The binding site on gluconokinase from Autobranchia posed a problem of mixed chemistry. Its exposed aromatic and aliphatic side chains lay among charges of both signs, so a binder had to cover the greasy patches while accommodating their charged neighbors. All structures and binding outcomes described here were computed, and none was measured.

Target sequence: MIFVIMGVCGSGKSTVGSALAEKLEVAFRDADDFHSKENKEKMSQGIPLTDRDRLPWLLAIHEYMRWLSQGGKSGVVTCSALKKMYRDILVHGSPLASCHDLGIQDIVFVLLHGDREVLQERMRLRQGHFMPSTLLDSQLATLERPTNDEKCVQLDINQPCEDLVEQIIGKTKVLL

Starting minibinder, 71 residues: SDLKYFEFDEENELEELRRMLALARRRRAKFKRVRAKSSSPEDIEILKRYIKTLKQHAEDAREAIREVLAQ

Backbone model:
């Protein structure tokens, strides 16, 4: 089972994802580590990435998860994965239906969601405050919630991390 | 390259890398054919990026194979 922990900034993807990976004794990867030098530089300069900038990044993550799946391995990846097009690339390796291969069959998305006020307060407490609320608002506006045809578990972040981890494990057993 | 995040088994590393190379080449060839038949400018631009990215993945896999064989 490959878990993709998704959500906007402030949702706690890294905290929940690392705790889940520790409990399951599996590899943990932050999807941002797969960005090219060019993308990392744009992000450090405050330049927003385009969908075209994201294509190589999403394909690199897809190849990693495909390797896990073909090896019979489990793993946890944190990725905002805000658009369905991005999630389709992660599963199938292409945004175009005419190019889809057989997708990875053992991916489950875990959406961490919460009210804007909860998310904003979490961002403030974590940082120091370099994270402007305009980034949160932009990501909330971009978020396309998974539809019923996607393998996804949706969880409210307004609870302890341990409870979120137990709910992920419990709810994903049904999807096996 | 991103291969540093993969934790290959020593026994299977060469076989796994060869599979990754073959897949990158197969997908690249497919995307080239789809691009040649497409009339959508947006799809053509997406496919050009994917074809370029898959070329880089194939080069990375080939380099990793060369390093394994040099041991």
């Amino acid at each position: 089972m490959i878990f993709v922990i998704m959500g906007v900034c402030g949702s706690g993807k890294s905290t929940v994802g690392s705790a889940l990976a520790e409990k399951l004794e599996v590899a943990f990867r932050d999807a941002d580590d797969f960005h090219s030098k060019e993308n990392k530089e744009k992000m450090s300069q405050g330049i927003p990435l385009t969908d075209r900038d994201r294509l190589p990044w999403l394909l690199a993550i897809h190849e990693y998860m495909r390797w896990l799946s073909q090896g019979g391995k489990s793993g946890v990846v944190t990725c905002s994965a805000l658009k369905k097009m991005y999630r389709d690339i992660l599963v199938h390796g292409s945004p175009l239906a005419s190019c889809h291969d057989l997708g990875i069959q053992d991916i489950v998305f875990v959406l961490l969601h919460g009210d804007r006020e909860v998310l904003q307060e979490r961002m403030r407490l974590r940082q120091g405050h370099f994270m402007p609320s305009t980034l949160l608002d932009s990501q909330l506006a971009t978020l396309e919630r998974p539809t019923n045809d996607e393998k996804c578990v949706q969880l409210d972040i307004n609870q302890p991390c341990e409870d979120l981890v137990e709910q992920i494990i419990g709810k994903t057993k049904v999807l096996l | 390259s991103d291969l540093k995040y993969f934790e290959f088994d020593e026994e299977n590393e060469l076989e796994e890398l060869r599979r990754m190379l073959a897949l990158a080449r197969r997908r690249r060839a497919k995307f080239k054919r789809v691009r040649a038949k497409s009339s959508s400018p947006e799809d053509i631009e997406i496919l050009k990026r994917y074809i370029k990215t898959l070329k880089q993945h194939a080069e990375d896999a080939r380099e990793a194979i060369r390093e394994v064989l040099a041991q």

The binder met the target with an N-terminal loop and two helices. Each step made one or two swaps in the working design, the best variant up to that point. Swaps always refer to binder residues.

## Step 1: F6N and L23E

Phe6, in the binder's loop, lay against target Glu63, Tyr64 and Trp67, while Leu23, in its first helix, grazed target Glu63 and Arg66. The predicted affinity of the double variant came out far behind that of the start. No reliable binding arrangement emerged, so neither swap could be singled out, and both were dropped.

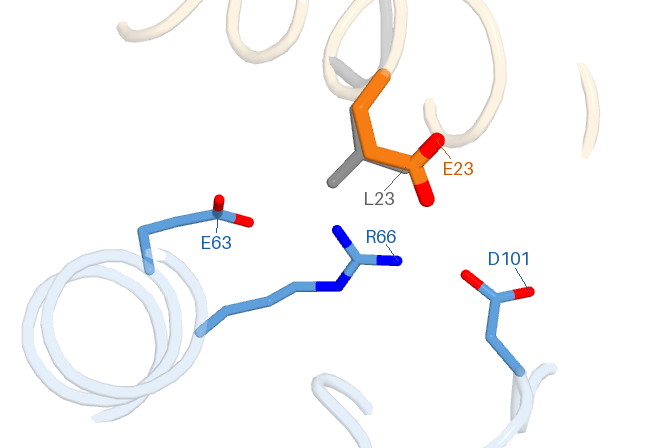
L23E, overlaid on the earlier pose near target Glu63, Arg66 and Asp101, with the old side chain gray, the new one orange and target residues blue. Dashes in these pictures mark polar contacts in a single prediction; the text counts only contacts that most of the models share.

## Step 2: L23D

Binder Leu23, at the fringe of target Glu63 and Arg66, became aspartate. The computed effect was favorable for binding. Asp23 formed a salt bridge with target Arg66, and binder Glu16 gained another with target Lys73. A complementary charge probably served this spot better than a poorly packed hydrocarbon. L23D entered the working design.

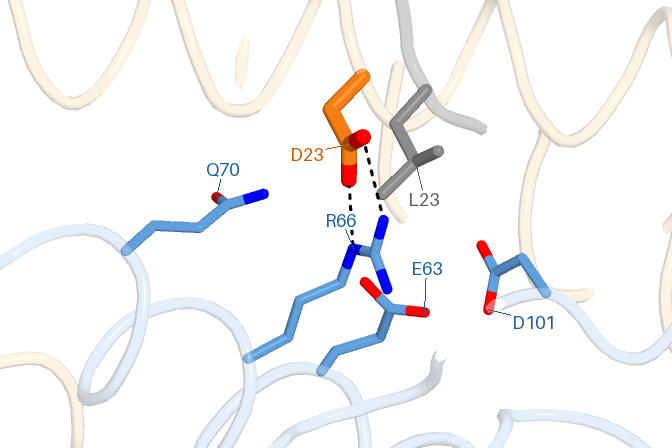
L23D beside target Glu63, Arg66, Gln70 and Asp101.

## Step 3: F31Q and R49Y

Phe31, in the binder's first helix, touched target Cys99. Arg49, in its second, rested on target Leu55 and the like-charged Arg52. Following these swaps, the modelled complex was far less stable, and the binder could not be placed with confidence. Lost nonpolar packing at 31 or an ill-fitting ring at 49 might have been responsible. Neither swap was kept.

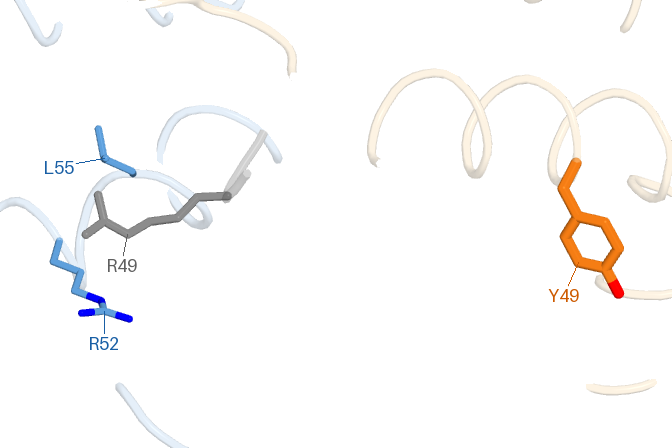
R49Y, overlaid on the earlier pose near target Arg52 and Leu55.

## Step 4: Y50I

Tyr50, in the binder's second helix, contacted target Leu59, Gly93, Ser94 and Pro95. In the prediction, Y50I seemed strongly favorable to binding, and it was carried forward. Ile50 itself touched only target Ser94, but binder Phe31 now reached that serine too, and binder His57 met target Leu59. The smaller side chain may have let both helices seat better.

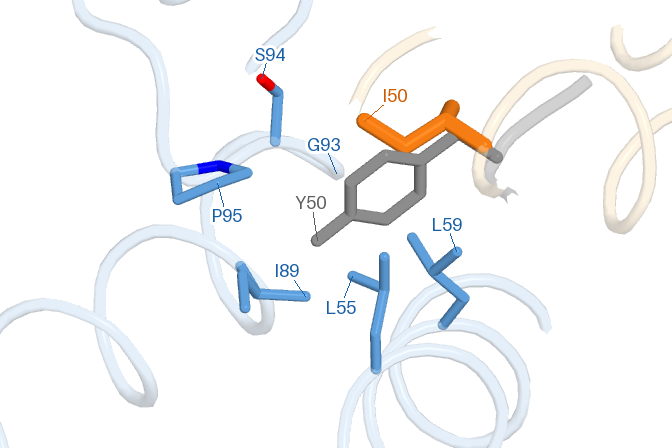
Y50I among target Leu55, Leu59, Ile89, Gly93, Ser94 and Pro95.

## Step 5: R27P

Arg27, in the binder's first helix, made a salt bridge with target Glu63 and lay alongside target Arg66. Checked in silico, R27P looked like a major downgrade, with no dependable pose, and was discarded. Proline lacks both the charge and a backbone amide hydrogen, so it probably disturbed the helix as well as removing the ion pair.

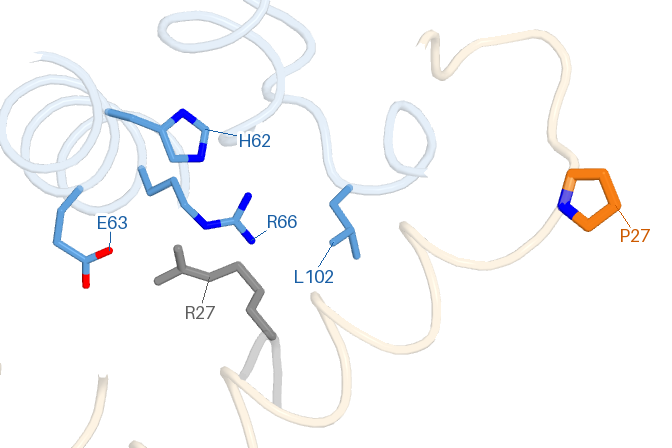
R27P, overlaid on the earlier pose near target His62, Glu63, Arg66 and Leu102.

## Step 6: F8V

Phe8, in the binder's loop, leaned on target Trp67. Versus the working design, F8V was predicted to bind worse. Val8 scarcely reached the tryptophan, suggesting that a short, branched side chain could not cover the broad indole ring. Phe8 stayed.

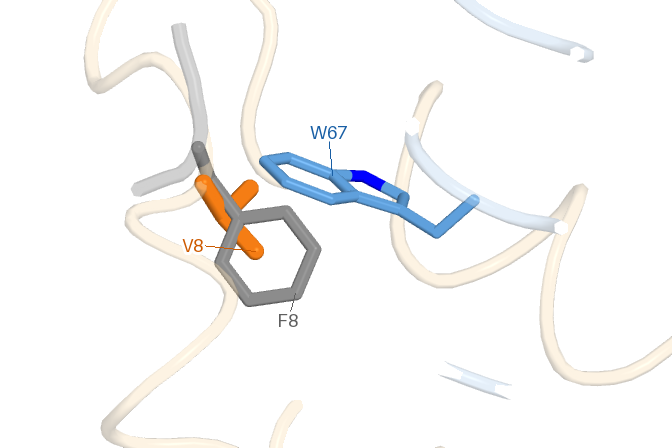
F8V beside target Trp67.

## Step 7: E7D and K30Y

Glu7, in the binder's loop, paired with target Arg29. Lys30, in its first helix, paired with target Asp101 and touched target Leu102. The variant's predicted affinity came out about even with that of the working design. Asp7 kept its salt bridge, while Tyr30 hydrogen-bonded to target Asp101 and lay against it, Cys99 and Leu102. These contacts may have offset the lost ion pair. Neither swap was retained.

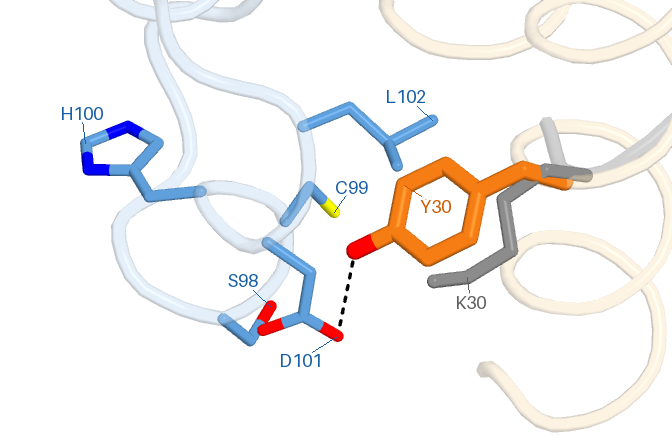
K30Y beside target Ser98, Cys99, His100, Asp101 and Leu102.

## Step 8: E7D

Binder Glu7, the partner of target Arg29, was next shortened on its own. The computed effect was neutral for binding. The salt bridge survived, so the pairing apparently tolerated one less methylene group. The working design kept Glu7.

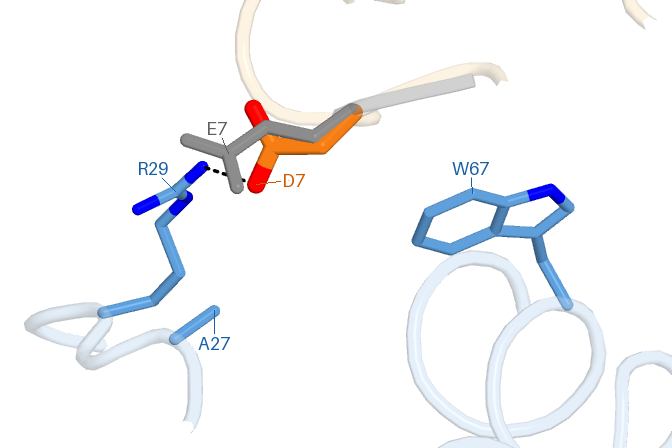
E7D near target Ala27, Arg29 and Trp67.

## Step 9: Y5I and D43R

Tyr5, in the binder's loop, nestled against target Arg29, Asp33 and Phe34, making a backbone hydrogen bond to Arg29 and another bond to the backbone of Asp33. Asp43, in the binder's second helix, touched target Leu96. Following both swaps, the modelled complex was about equally stable.

Ile5 preserved the packing and the Arg29 bond but lost the Asp33 bond. Arg43 stayed on target Leu96 and added a hydrogen bond to target Ser98. The changes may have been minor or may have cancelled out, and neither swap was adopted.

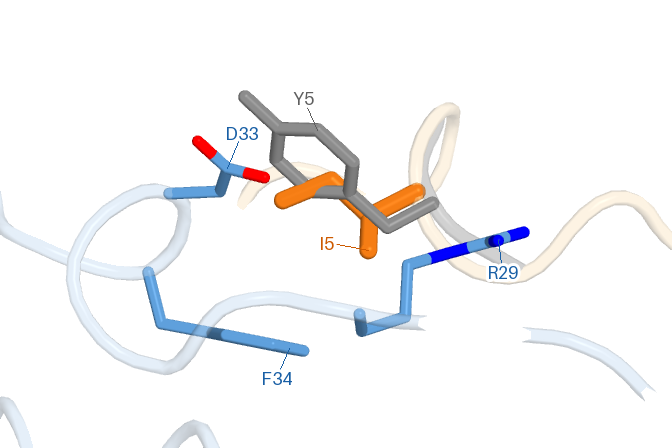
Y5I against target Arg29, Asp33 and Phe34.

## Step 10: E7D and M20I

Binder Glu7 paired with target Arg29, and Met20, in the binder's first helix, touched target Trp67. Placed in the working design, the two swaps seemed inconsequential for predicted binding. Asp7 and Ile20 maintained those contacts, presumably because each conserved the original chemical character. The working design was unchanged.

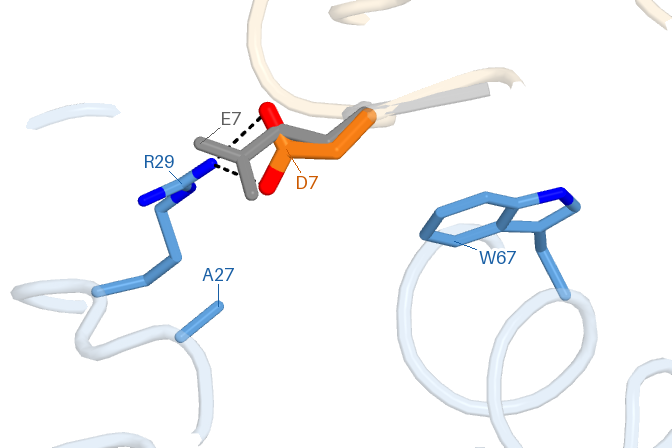
E7D with target Ala27, Arg29 and Trp67.

## Step 11: F8D

Binder Phe8, which rested on target Trp67, became aspartate. In silico, this looked like a severe downgrade. Asp8 found no lasting partner, and binder Tyr5 lost its hold on target Arg29 and its hydrogen bond to target Asp33. Together with F8V, this suggested that a large nonpolar group at 8 helped anchor the loop. The swap was discarded.

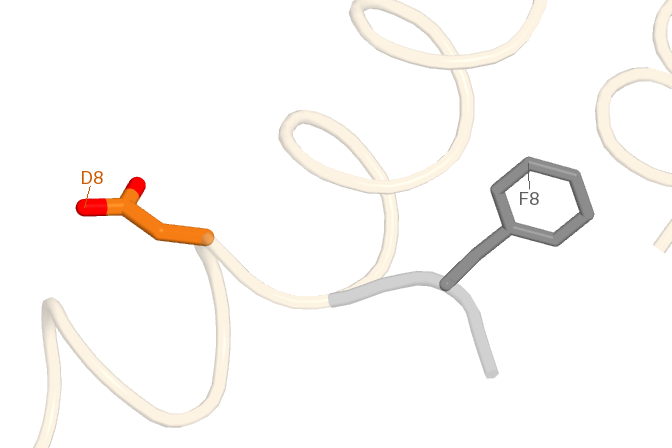
F8D, with the old binder overlaid on the new pose and no target residue near enough to draw.

## Step 12: F6M

Binder Phe6 sat against target Glu63, Tyr64 and Trp67. Compared with the working design, F6M was expected to bind about equally well. Met6 reached the same residues, which implied that nonpolar bulk mattered more here than aromaticity. Phe6 remained.

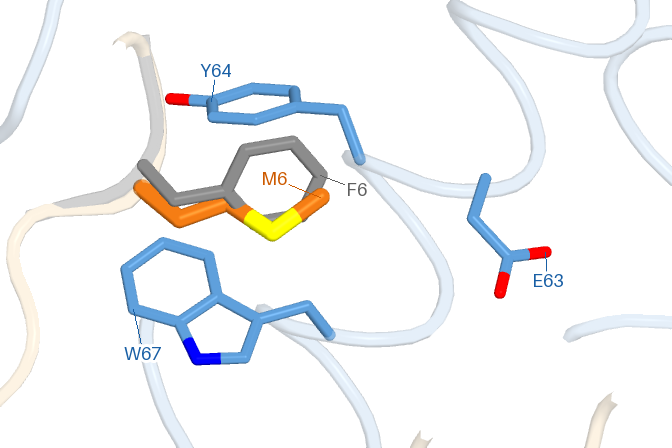
F6M against target Glu63, Tyr64 and Trp67.

## Step 13: D9Y

Asp9, in the binder's loop, formed a salt bridge with target Lys73. The predicted affinity of D9Y fell behind that of the working design. Tyr9 lay on target Trp67 instead, while binder Tyr5 lost its packing on target Arg29 and its hydrogen bonds to that arginine and target Asp33. The new ring may have pulled the loop out of register, and Asp9 was kept.

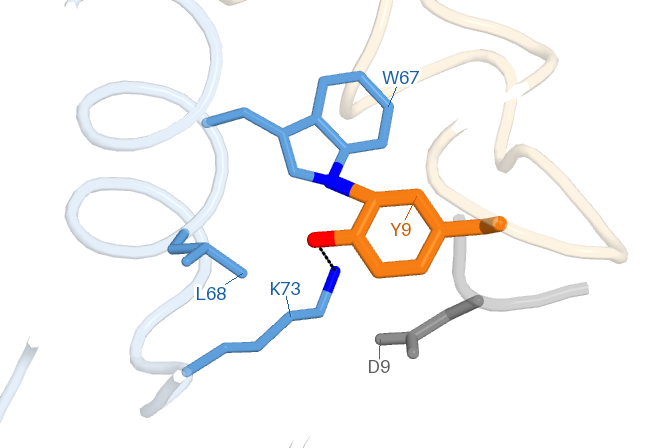
D9Y near target Trp67, Leu68 and Lys73, with the old binder overlaid on the new pose.

## Step 14: D2M and R49I

Asp2, in the binder's loop, had no persistent contact with the target. Binder Arg49 lay on target Leu55 and Arg52, bringing positive charges close together. The computed effect of the pair was favorable for binding, and both swaps joined the working design.

Met2 reached target Phe34, Ala60 and Glu63, while Ile49 covered target Arg52, Leu55 and Pro56. Added nonpolar contact and relief of charge repulsion were both plausible reasons, but neither swap was tested alone.

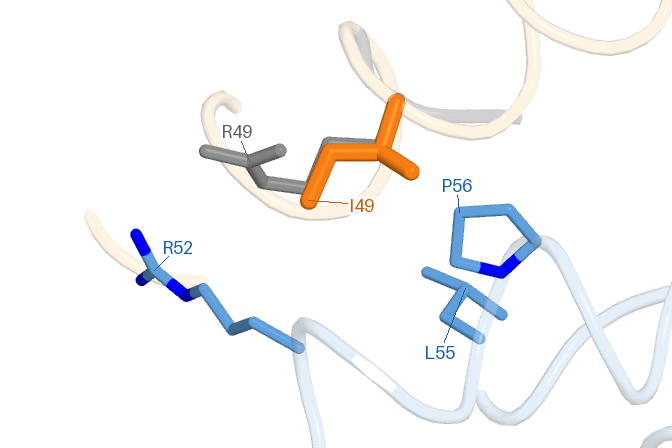
R49I against target Arg52, Leu55 and Pro56.

## Step 15: F6Y

Binder Phe6, still against target Glu63, Tyr64 and Trp67, received a hydroxyl group. After F6Y, the modelled complex was about as stable as before. Tyr6 hydrogen-bonded to the target backbone at Glu63 and Tyr64 and stayed on target Tyr64 and Trp67, but binder Met2 lost touch with target Ala60 and Glu63. Gains and losses perhaps balanced, and the swap was set aside.

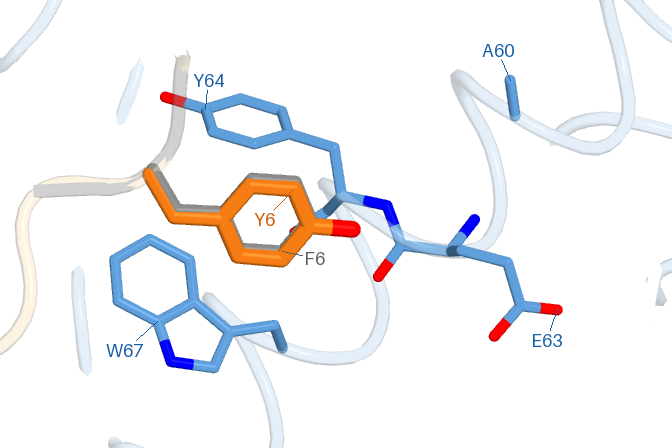
F6Y among target Ala60, Glu63, Tyr64 and Trp67.

## Step 16: F6G

This swap removed the binder side chain that lay against target Glu63, Tyr64 and Trp67. In the model, F6G seemed unfavorable to binding. Gly6 only brushed target Trp67, and binder Met2 slipped off target Phe34 and Ala60. Lost packing and a more flexible loop were the likely costs, so Phe6 stayed.

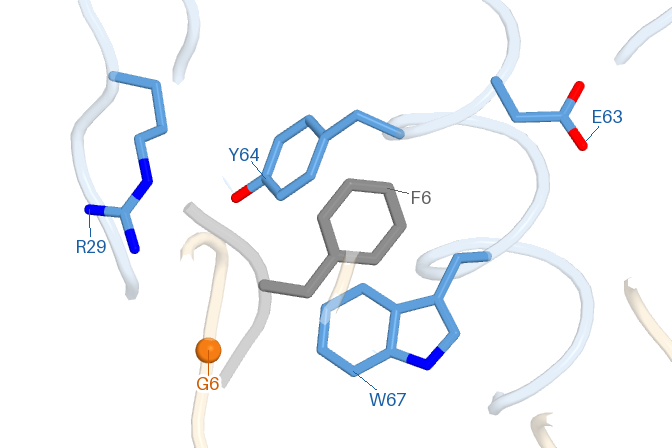
F6G near target Arg29, Glu63, Tyr64 and Trp67.

## Step 17: E42D

Glu42, in the binder's second helix, made only glancing contact with target Arg52. Checked computationally, E42D looked like a wash and was not kept. Asp42 had no regular partner, suggesting that this peripheral position contributed little.

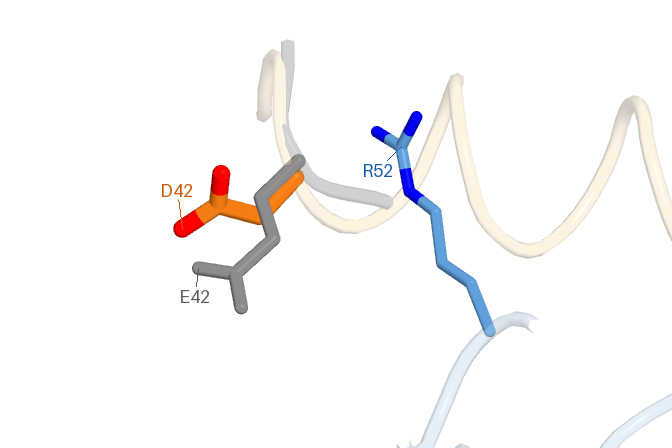
E42D near target Arg52.

## Step 18: E7P

Binder Glu7, salt-bridged to target Arg29, became proline. Versus the working design, E7P was predicted to bind about as well. Pro7 gave up the ion pair and touched target Trp67, so the bridge was apparently dispensable or replaceable. The loop seemed to accommodate proline here, unlike the helix at binder position 27. The swap was not carried forward.

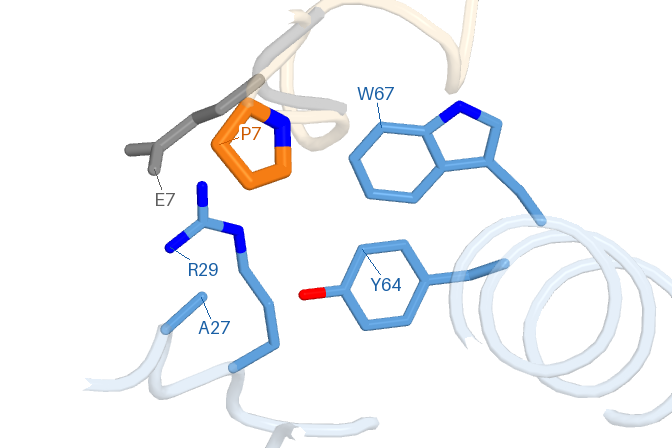
E7P near target Ala27, Arg29, Tyr64 and Trp67.

## The final design and the target's preferences

The best design overall was that of step 14, carrying D2M, L23D, R49I and Y50I. It was predicted to bind far better than the start, and its interface was modelled with confidence.

Final sequence: SMLKYFEFDEENELEELRRMLADARRRRAKFKRVRAKSSSPEDIEILKIIIKTLKQHAEDAREAIREVLAQ

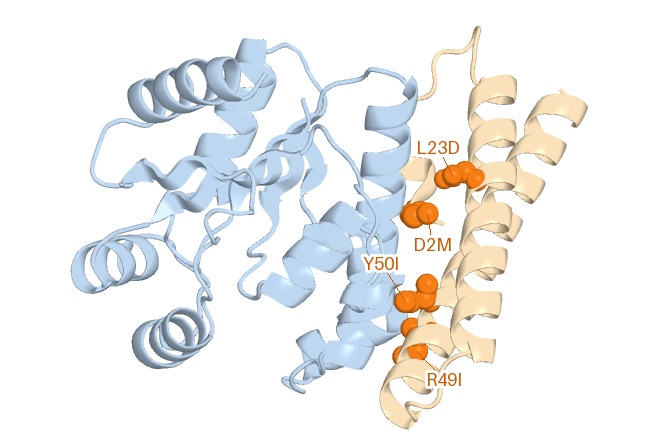
The final complex, with the target pale blue, the binder pale orange and side chains that differ from the start as orange spheres.

In the binder's loop, the predictions favored large, mostly nonpolar side chains around target Trp67. Position 8 did best with phenylalanine, while position 6 accepted phenylalanine, methionine or tyrosine. Binder position 5 held the loop against target Arg29, Asp33 and Phe34, and variants that lost its backbone hydrogen bond ranked lower.

Along the binder's helices, the predictions favored aspartate at 23 opposite target Arg66, the retained Arg27 opposite target Glu63, and a compact isoleucine at 50 beside target Leu59 and Ser94. Isoleucine at 49, next to target Arg52, was favored jointly with methionine at loop position 2. Binder positions 7 and 42 tolerated change, as did 5, 20, 30 and 43 within the pairs tested.

The predictions argued against glycine at binder position 6, valine or aspartate at 8, tyrosine at 9 and proline at 27. They also disfavored F6N with L23E, and F31Q with R49Y, although those swaps were only assessed as pairs.